# Minibinder mutations against a probable chorismate pyruvate-lyase from Alteromonadaceae

Target sequence: MFPYSMPVKWQSLRDVTELRPSVADWLLNTGSLTERLQALTSHFKVELLGQKVACPDESERHRLSQNTNNTWQIREVILQGVPLETASKVGTNSTVKRQSMPQDWVFARSVLPDNLCNSTWANLGNQPLGSRIFNDDKFVRGEFEIGKLTYHPLNHKAFSPTQDFWARRSKFTIENYELLVAEAFLPDSPCYW

Starting binder sequence: MRSSSKMSIELIVKFILIMAMGLLADDPEIVREVAEEFGMTEEEYRENYAEFKERMERQSRRR

A model of the two together, with the target as the first chain:
Amino acid sequence: MFPYSMPVKWQSLRDVTELRPSVADWLLNTGSLTERLQALTSHFKVELLGQKVACPDESERHRLSQNTNNTWQIREVILQGVPLETASKVGTNSTVKRQSMPQDWVFARSVLPDNLCNSTWANLGNQPLGSRIFNDDKFVRGEFEIGKLTYHPLNHKAFSPTQDFWARRSKFTIENYELLVAEAFLPDSPCYW
Amino acid sequence: MRSSSKMSIELIVKFILIMAMGLLADDPEIVREVAEEFGMTEEEYRENYAEFKERMERQSRRR
């Protein structure tokens, strides 16, 4: 039930030694994850689990160097797809039966400044951002943090010791605003094909 | 309207939120809403979003 949360023991990339190259290719890719997933299916779907004002968890609060005046929104979604036959042909022996059903590929959790979620943008804090020209120095995507999933995020059942499923997290900074995006690559994810 | 050759900070924030919120940047509804808000065509929207992605990749490589 929303919020599901993503309790992962986050590590810097330097400290992770067991990441297979095929998995690393997905987790450390700085391009659009959504576009990469869309290319593998004709039926891509984003399922909103929920979005509300809520308190970030402890690891999230530690990652955010935020001033004390922000409220946060938590948003959680599932990215789902039905594999194309050609996309699943290499490296899988799965049966074709029931391939018409979407698979859960990625569970994503975002921690967003509440004032940035206003549809009109008129309330971007007390100082509107309009008319400023984008400057690369004012925008930073932090390095990925990586963590192994010991529990399925949606049902909280533990994975067996022989199962290796992973999550990644990034912090984005624009001027004095920060947000977090985390993605858990679920067992059916193309990341593990 | 203005030329789409430069992106404002407001547009960049919008792109970050679309990405962080798990929204599809190519969703026709999202494209229309952002293009209207910023006074651009849908083609200009797509060009700006592609440039945004390129800038993100450059920052990642410059660590």
């Amino acid at each position: 039930m929303f919020p599901y949360s993503m309790p992962v023991k986050w590590q810097s990339l330097r400290d992770v030694t067991e990441l297979r190259p095929s998995v690393a290719d997905w987790l450390l890719n700085t391009g659009s994850l959504t576009e990469r997933l869309q290319a593998l299916t004709s039926h891509f779907k984003v399922e909103l689990l929920g979005q509300k004002v809520a308190c970030p968890d402890e690891s999230e609060r530690h990652r955010l160097s935020q001033n004390t005046n922000n409220t946060w929104q938590i948003r959680e979604v599932i990215l789902q797809g039905v594999p194309l036959e050609t996309a699943s042909k290499v490296g899988t022996n799965s049966t074709v039966k029931r391939q018409s059903m979407p698979q859960d590929w990625v569970f994503a959790r975002s921690v967003l400044p509440d004032n940035l979620c206003n549809s009109t943008w008129a309330n971007l804090g007390n100082q509107p951002l309009g008319s400023r020209i984008f400057n690369d120095d004012k925008f930073v995507r932090g390095e990925f943090e990586i963590g192994k999933l010991t529990y399925h995020p949606l049902n909280h059942k533990a994975f067996s010791p022989t199962q290796d499923f992973w999550a990644r997290r990034s912090k984005f900074t624009i001027e004095n605003y920060e947000l977090l995006v985390a993605e858990a690559f679920l067992p059916d994810s193309p990341c593990y094909w | 309207m203005r030329s789409s050759s430069k992106m404002s900070i407001e547009l960049i924030v919008k792109f970050i939120l679309i990405m962080a919120m798990g929204l599809l940047a190519d969703d026709p509804e999202i494209v229309r809403e952002v293009a209207e808000e910023f006074g651009m065509t849908e083609e200009e929207y797509r060009e700006n979003y592609a440039e945004f992605k390129e800038r993100m990749e450059r920052q990642s490589r410059r660590r």

All structures and binding effects described here were predicted by computation, and none was measured.

## The end of helix 1 and helix 3

Trial 1, M21Q+Y49R+E57S, was disfavored by the calculation relative to the template (the best design so far, here the starting one). Binder M21 had packed against target R75 and L112, with a backbone hydrogen bond to R75, whereas glutamine only grazed that area. Positions 49 and 57 made little contact before or after, so lost packing at 21 was a plausible cause.

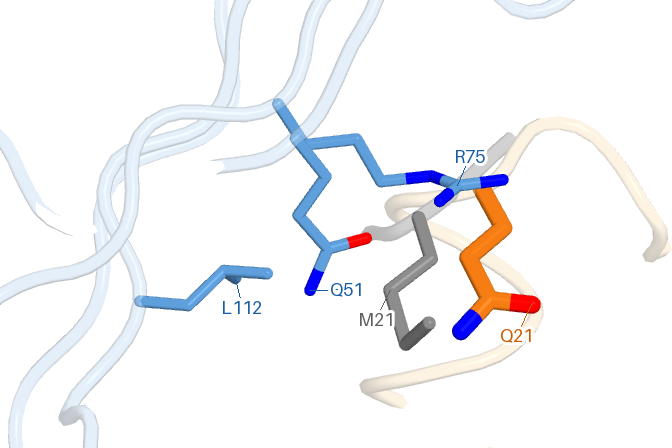
M21Q near target Q51, R75 and L112, with the old side chain gray, the new one orange and target residues blue. Each close-up shows one of several predicted models, with close polar atoms joined by dashes; the description keeps to bonds found in a majority of the models.

In trial 2, L23F+R55N+M56N was neither favored nor disfavored. The binder adopted a different pose, with its F23 against target T30, G31 and S32. Binder position 55 lost its salt bridge to target D136, and 56 traded packing for a hydrogen bond to target R141. Gains and losses may have cancelled.

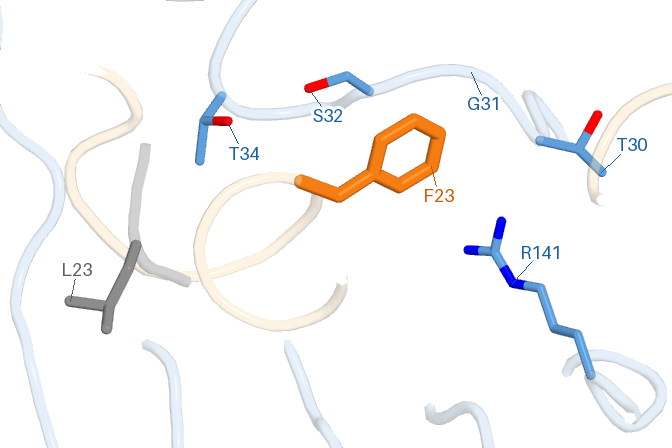
L23F near target T30, G31, S32 and T34, with the old binder laid onto the new pose.

The calculation favored E57R in trial 3, and this variant became the template. The helix 3 glutamate had no stable contact and arginine only brushed target T30, so direct contacts hardly explained the gain. Binder E37 and F38, in helix 2, newly packed against target W121, which may have contributed.

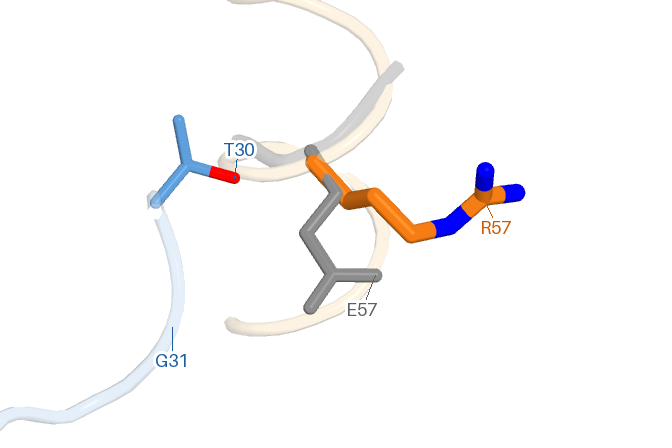
E57R beside target T30 and G31.

Trial 4 tested I12V+R55Y+M56L, to which the calculation was indifferent. Binder V12 kept the contacts with target F134 and I174. Tyrosine at 55 exchanged the salt bridge to target D136 for packing and a hydrogen bond to its backbone, while leucine at 56 retained only target F139. Both helix 3 positions again appeared tolerant.

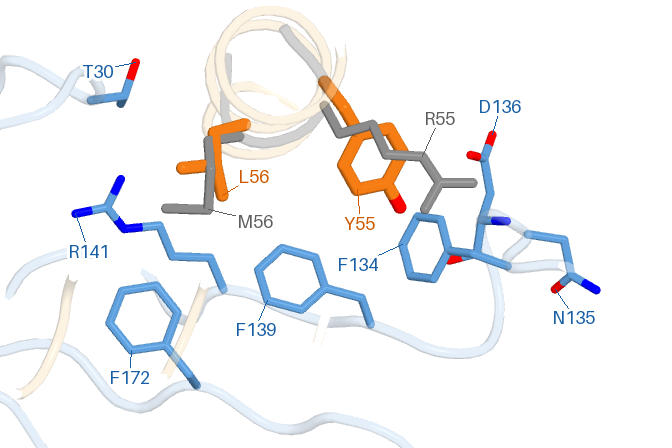
R55Y and M56L near target F134, D136, F139, R141 and F172.

## Helix 1 and the loops

I16N+D26S+R62W, in trial 5, was strongly disfavored, and no reliable complex was predicted. Binder I16 had sat among target F139, F172, I174 and L179, a hydrophobic patch poorly suited to a polar amide. This was the likeliest cause, although the mutations also removed binder R62, the salt-bridge partner of target D137, and D26, which grazed target Q38.

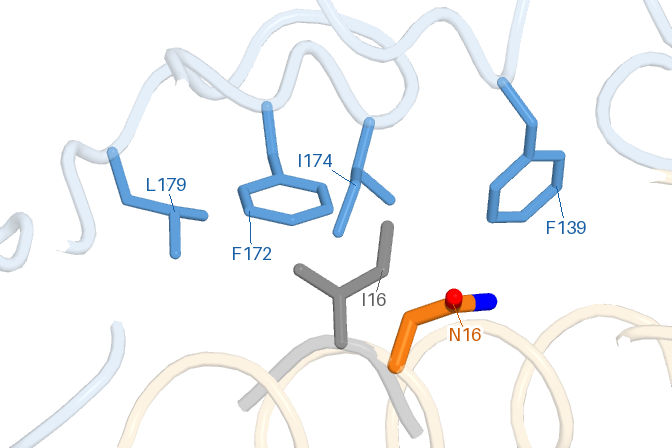
I16N at target F139, F172, I174 and L179.

In trial 6, the calculation rated L24Q+S60L about level with the template. Binder position 24 gave up its packing against target T34, Q38 and F44, while leucine at 60 reached target R141 as well as T30. The pose shifted and helix 1 rearranged its contacts, possibly offsetting the loss.

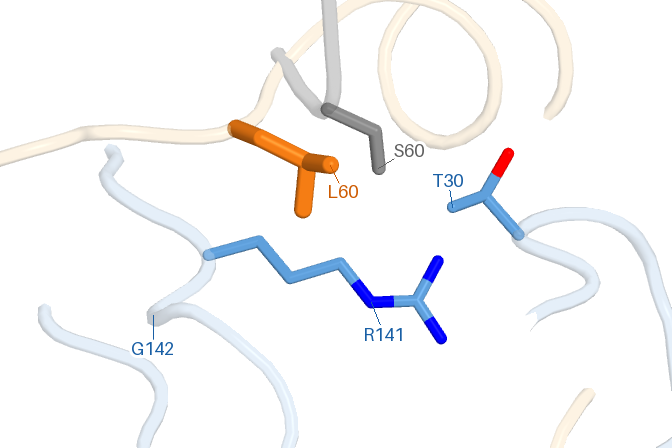
S60L near target T30, R141 and G142.

Trial 7, I9F+M21E+F38L, was heavily disfavored. In a shifted pose, binder F9 reached target L116 and Y177, and binder E21 formed a salt bridge with target R75. However, position 38 lost target W121, and binder V13, I16 and L17 lost packing on target I174 or L116. The new contacts apparently could not make up for this hydrophobic packing.

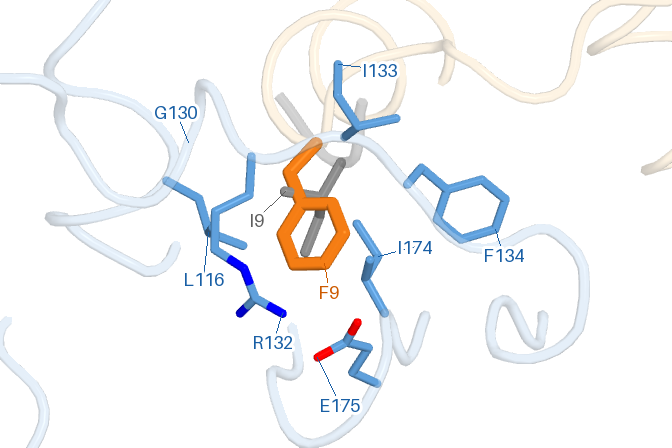
I9F near target L116, R132, F134 and I174, with the old binder laid onto the new pose.

The calculation disfavored L23N+R58K in trial 8. The backbone of binder L23 had hydrogen-bonded to target T34, whereas asparagine bonded to target R75 instead, and binder I16 lost contact with target F172. Position 58 made no lasting contact in either form, which pointed tentatively to the loop mutation.

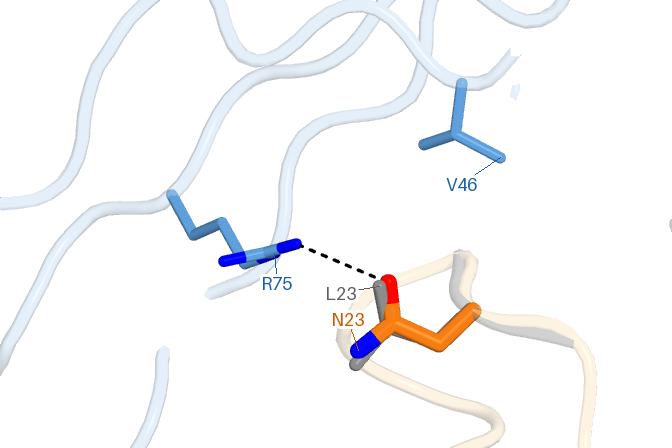
L23N near target V46 and R75.

## The middle of helix 1 and helix 2

In trial 9, I12A+I16L+V31I was favored and was carried forward as the template. Binder L16 occupied the same hydrophobic patch as isoleucine, A12 kept target F134 but released I174, and position 31 stayed off the interface. Binder I9 regained a backbone hydrogen bond with target R132, and binder A20 reached target L179. Alanine and leucine both suit helices and may have seated helix 1 better, but no mutation was isolated.

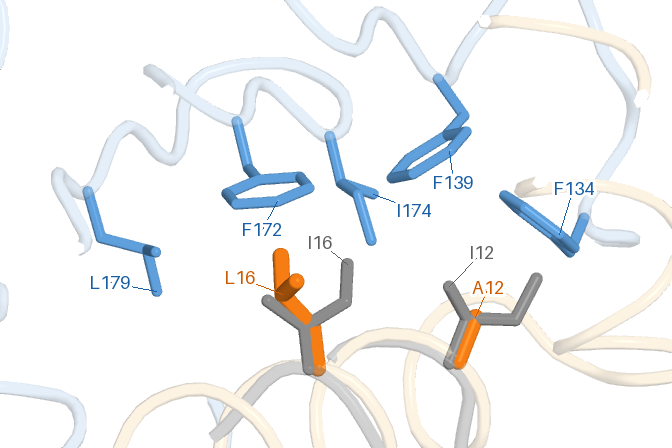
I16L and I12A against target F134, F139, F172, I174 and L179.

Trial 10, L16N+R57L, was sharply disfavored and yielded no dependable pose. Binder R57 had only brushed target T30, whereas L16 had packed into the patch around target F172 and I174. Together with trial 5, this suggested that position 16 needed a nonpolar side chain.

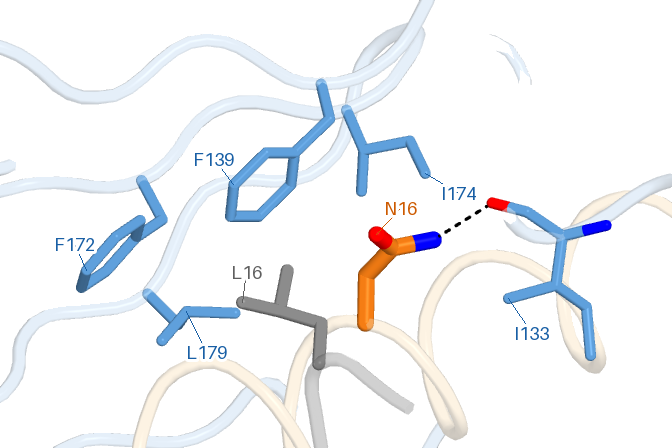
L16N near target I133, F139, F172, I174 and L179.

For D26G+E37R, in trial 11, the calculation was strongly unfavorable, and the binder could not be placed with confidence. Binder E37 had packed against target W121, while D26 made only a glancing contact with target Q38. Charge reversal in helix 2 or a more flexible loop could have been responsible. Trial 5 had also replaced D26, so that position could not be dismissed.

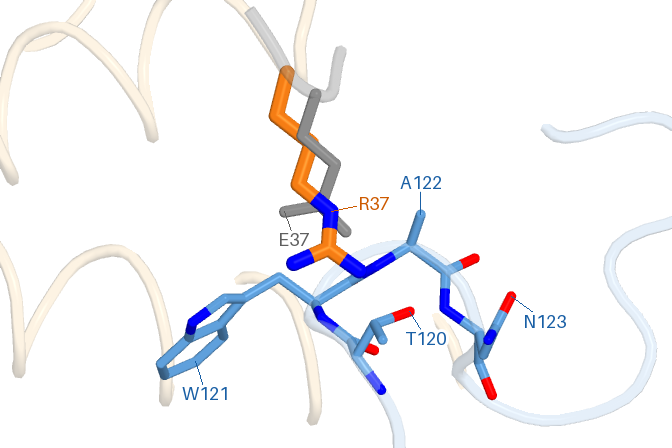
E37R near target T120, W121, A122 and N123, with the variant laid onto the earlier design's pose.

The calculation favored V13L+S60G in trial 12, making it the new template. Binder V13 had touched target L116 and I174, and the longer leucine added W121 and Y177. Glycine at 60 dropped the contact with target T30, which the backbone of binder R57 now hydrogen-bonded. Fuller hydrophobic packing at 13 was the more likely source of the gain, although S60G was not tested separately.

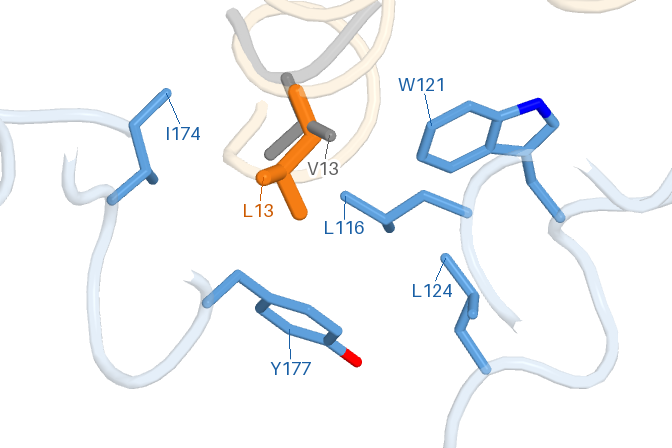
V13L among target L116, W121, L124, I174 and Y177.

## The interface rim and chain ends

Trial 13 introduced Y49R+Q59K, which was disfavored by a wide margin. Binder Y49 had packed against and hydrogen-bonded to target E35, but arginine scarcely reached it despite the opposite charge. Binder Q59 had bonded to the backbone of target F139 and R141, whereas lysine engaged D136 and F139. Binder E10 also lost its salt bridge with target R132. Either mutation may have loosened the rim.

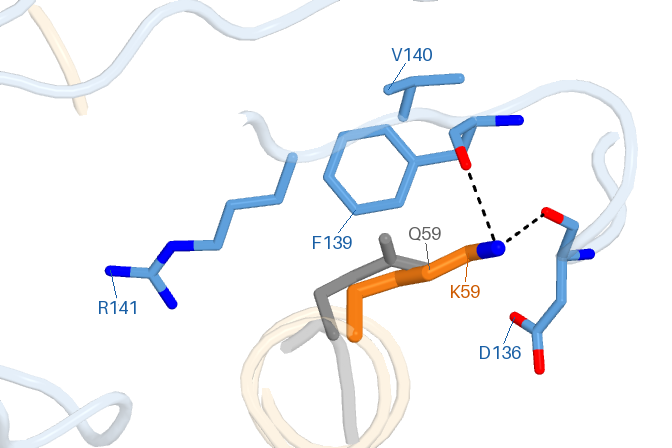
Q59K beside target D136, F139, V140 and R141.

In trial 14, K14S+L23S+L24M was disfavored. Binder S14 still touched target W121, position 23 remained marginal, and methionine at 24 kept target Q38 and F44 but lost T34. These modest changes did not clearly explain the result.

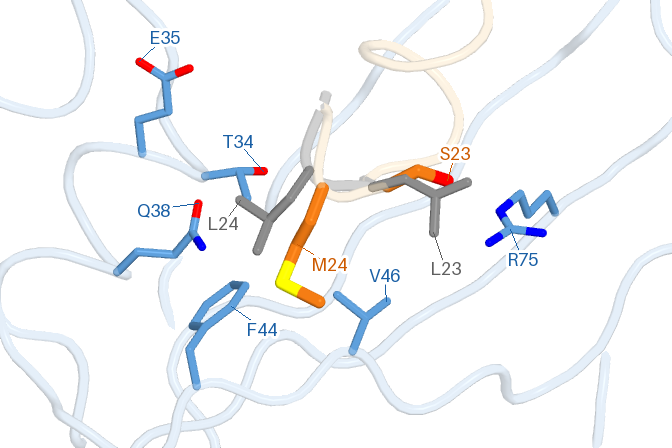
L24M and L23S near target T34, Q38, F44 and R75.

The calculation showed no real preference for or against S8T+R63Q in trial 15. Binder position 8 went from packing on target G130 to skimming R132, I133 and F134. The previously free position 63 hydrogen-bonded to the backbone of target R141 and E143, but such bonds at a flexible chain end were probably worth little.

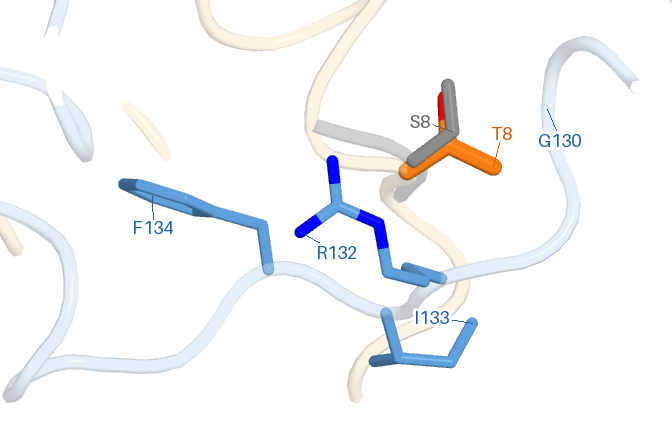
S8T near target G130, R132, I133 and F134.

M7K+L23I+E37Q was strongly disfavored in trial 16. Binder M7 had packed on target F134 and paired with its backbone, whereas lysine lay by target L124, Q127 and L129 in a shifted pose. Binder I9 lost its backbone bond with target R132, position 37 lost its hydrogen bond to target W121, and 23 remained peripheral. Disrupted backbone pairing plausibly contributed.

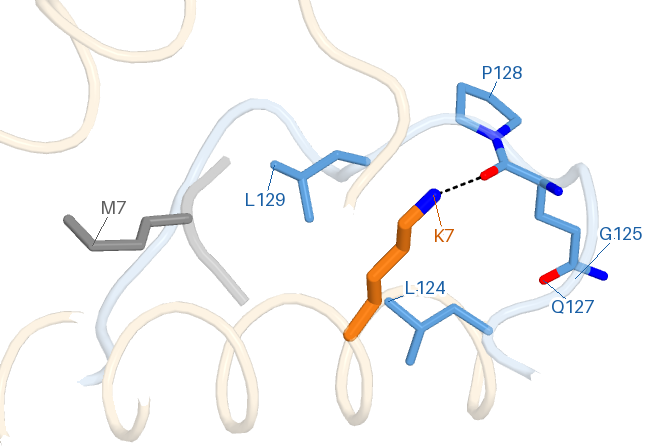
M7K near target L124, Q127 and L129, with the old binder laid onto the new pose.

Trial 17, S8W+A12I+Q59I, was disfavored by the calculation. Binder W8 and I12 packed more widely than their predecessors, both reaching target L129, but the pose shifted and binder M7 and I9 lost their backbone bonds. Isoleucine at 59 could not reproduce the glutamine's hydrogen bonds. The added bulk may have displaced the N-terminal segment.

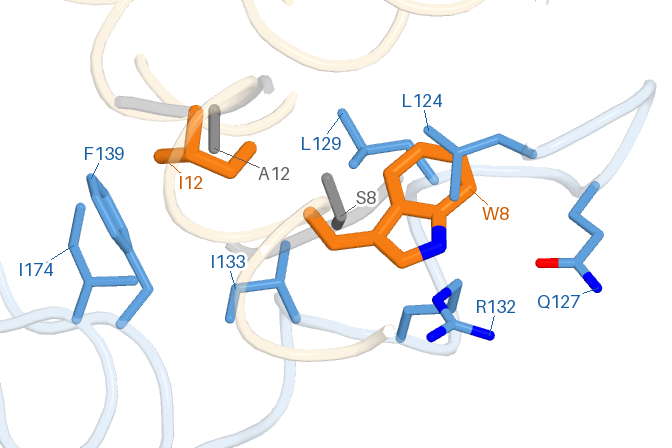
S8W and A12I near target L124, L129, R132, I133 and I174, with the old binder laid onto the new pose.

## The resulting complex

The best design was that of trial 12, carrying I12A+V13L+I16L+V31I+E57R+S60G. The calculation favored it strongly over the starting design and modelled its interface with confidence.

Final binder sequence: MRSSSKMSIELALKFLLIMAMGLLADDPEIIREVAEEFGMTEEEYRENYAEFKERMRRQGRRR

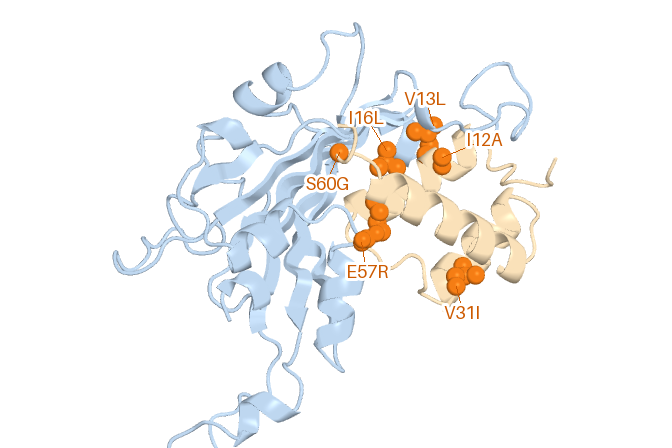
The whole final complex, with the target pale blue, the binder pale orange and side chains that differ from the start as orange spheres.

## What the target wants from a binder

The predictions favored a hydrophobic face on binder helix 1: leucine at 13 against target L116, W121, I174 and Y177, and leucine or isoleucine at 16 against target F172, I174 and L179. The best design flanked these with a small A12, with L17 on target L112 and L116, and with M21 on target R75.

Around this core, the predictions favored keeping the backbone pairing of binder M7 and I9 with target F134 and R132. They also favored side chains able to hydrogen-bond at the rim: binder E37 to target W121, Y49 to target E35, and Q59 to the backbone of target F139 and R141. Arginine at binder position 57 was the only gain traced to a single mutation, and positions 55 and 56 were permissive.

Variants with polar residues at binder positions 16 or 21, large aromatics at 8 or 9, arginine at 49, or replacements of M7, D26, E37 or Q59 were disfavored, though always with other mutations present. Extra contacts did not improve predicted binding when the pose shifted to accommodate them.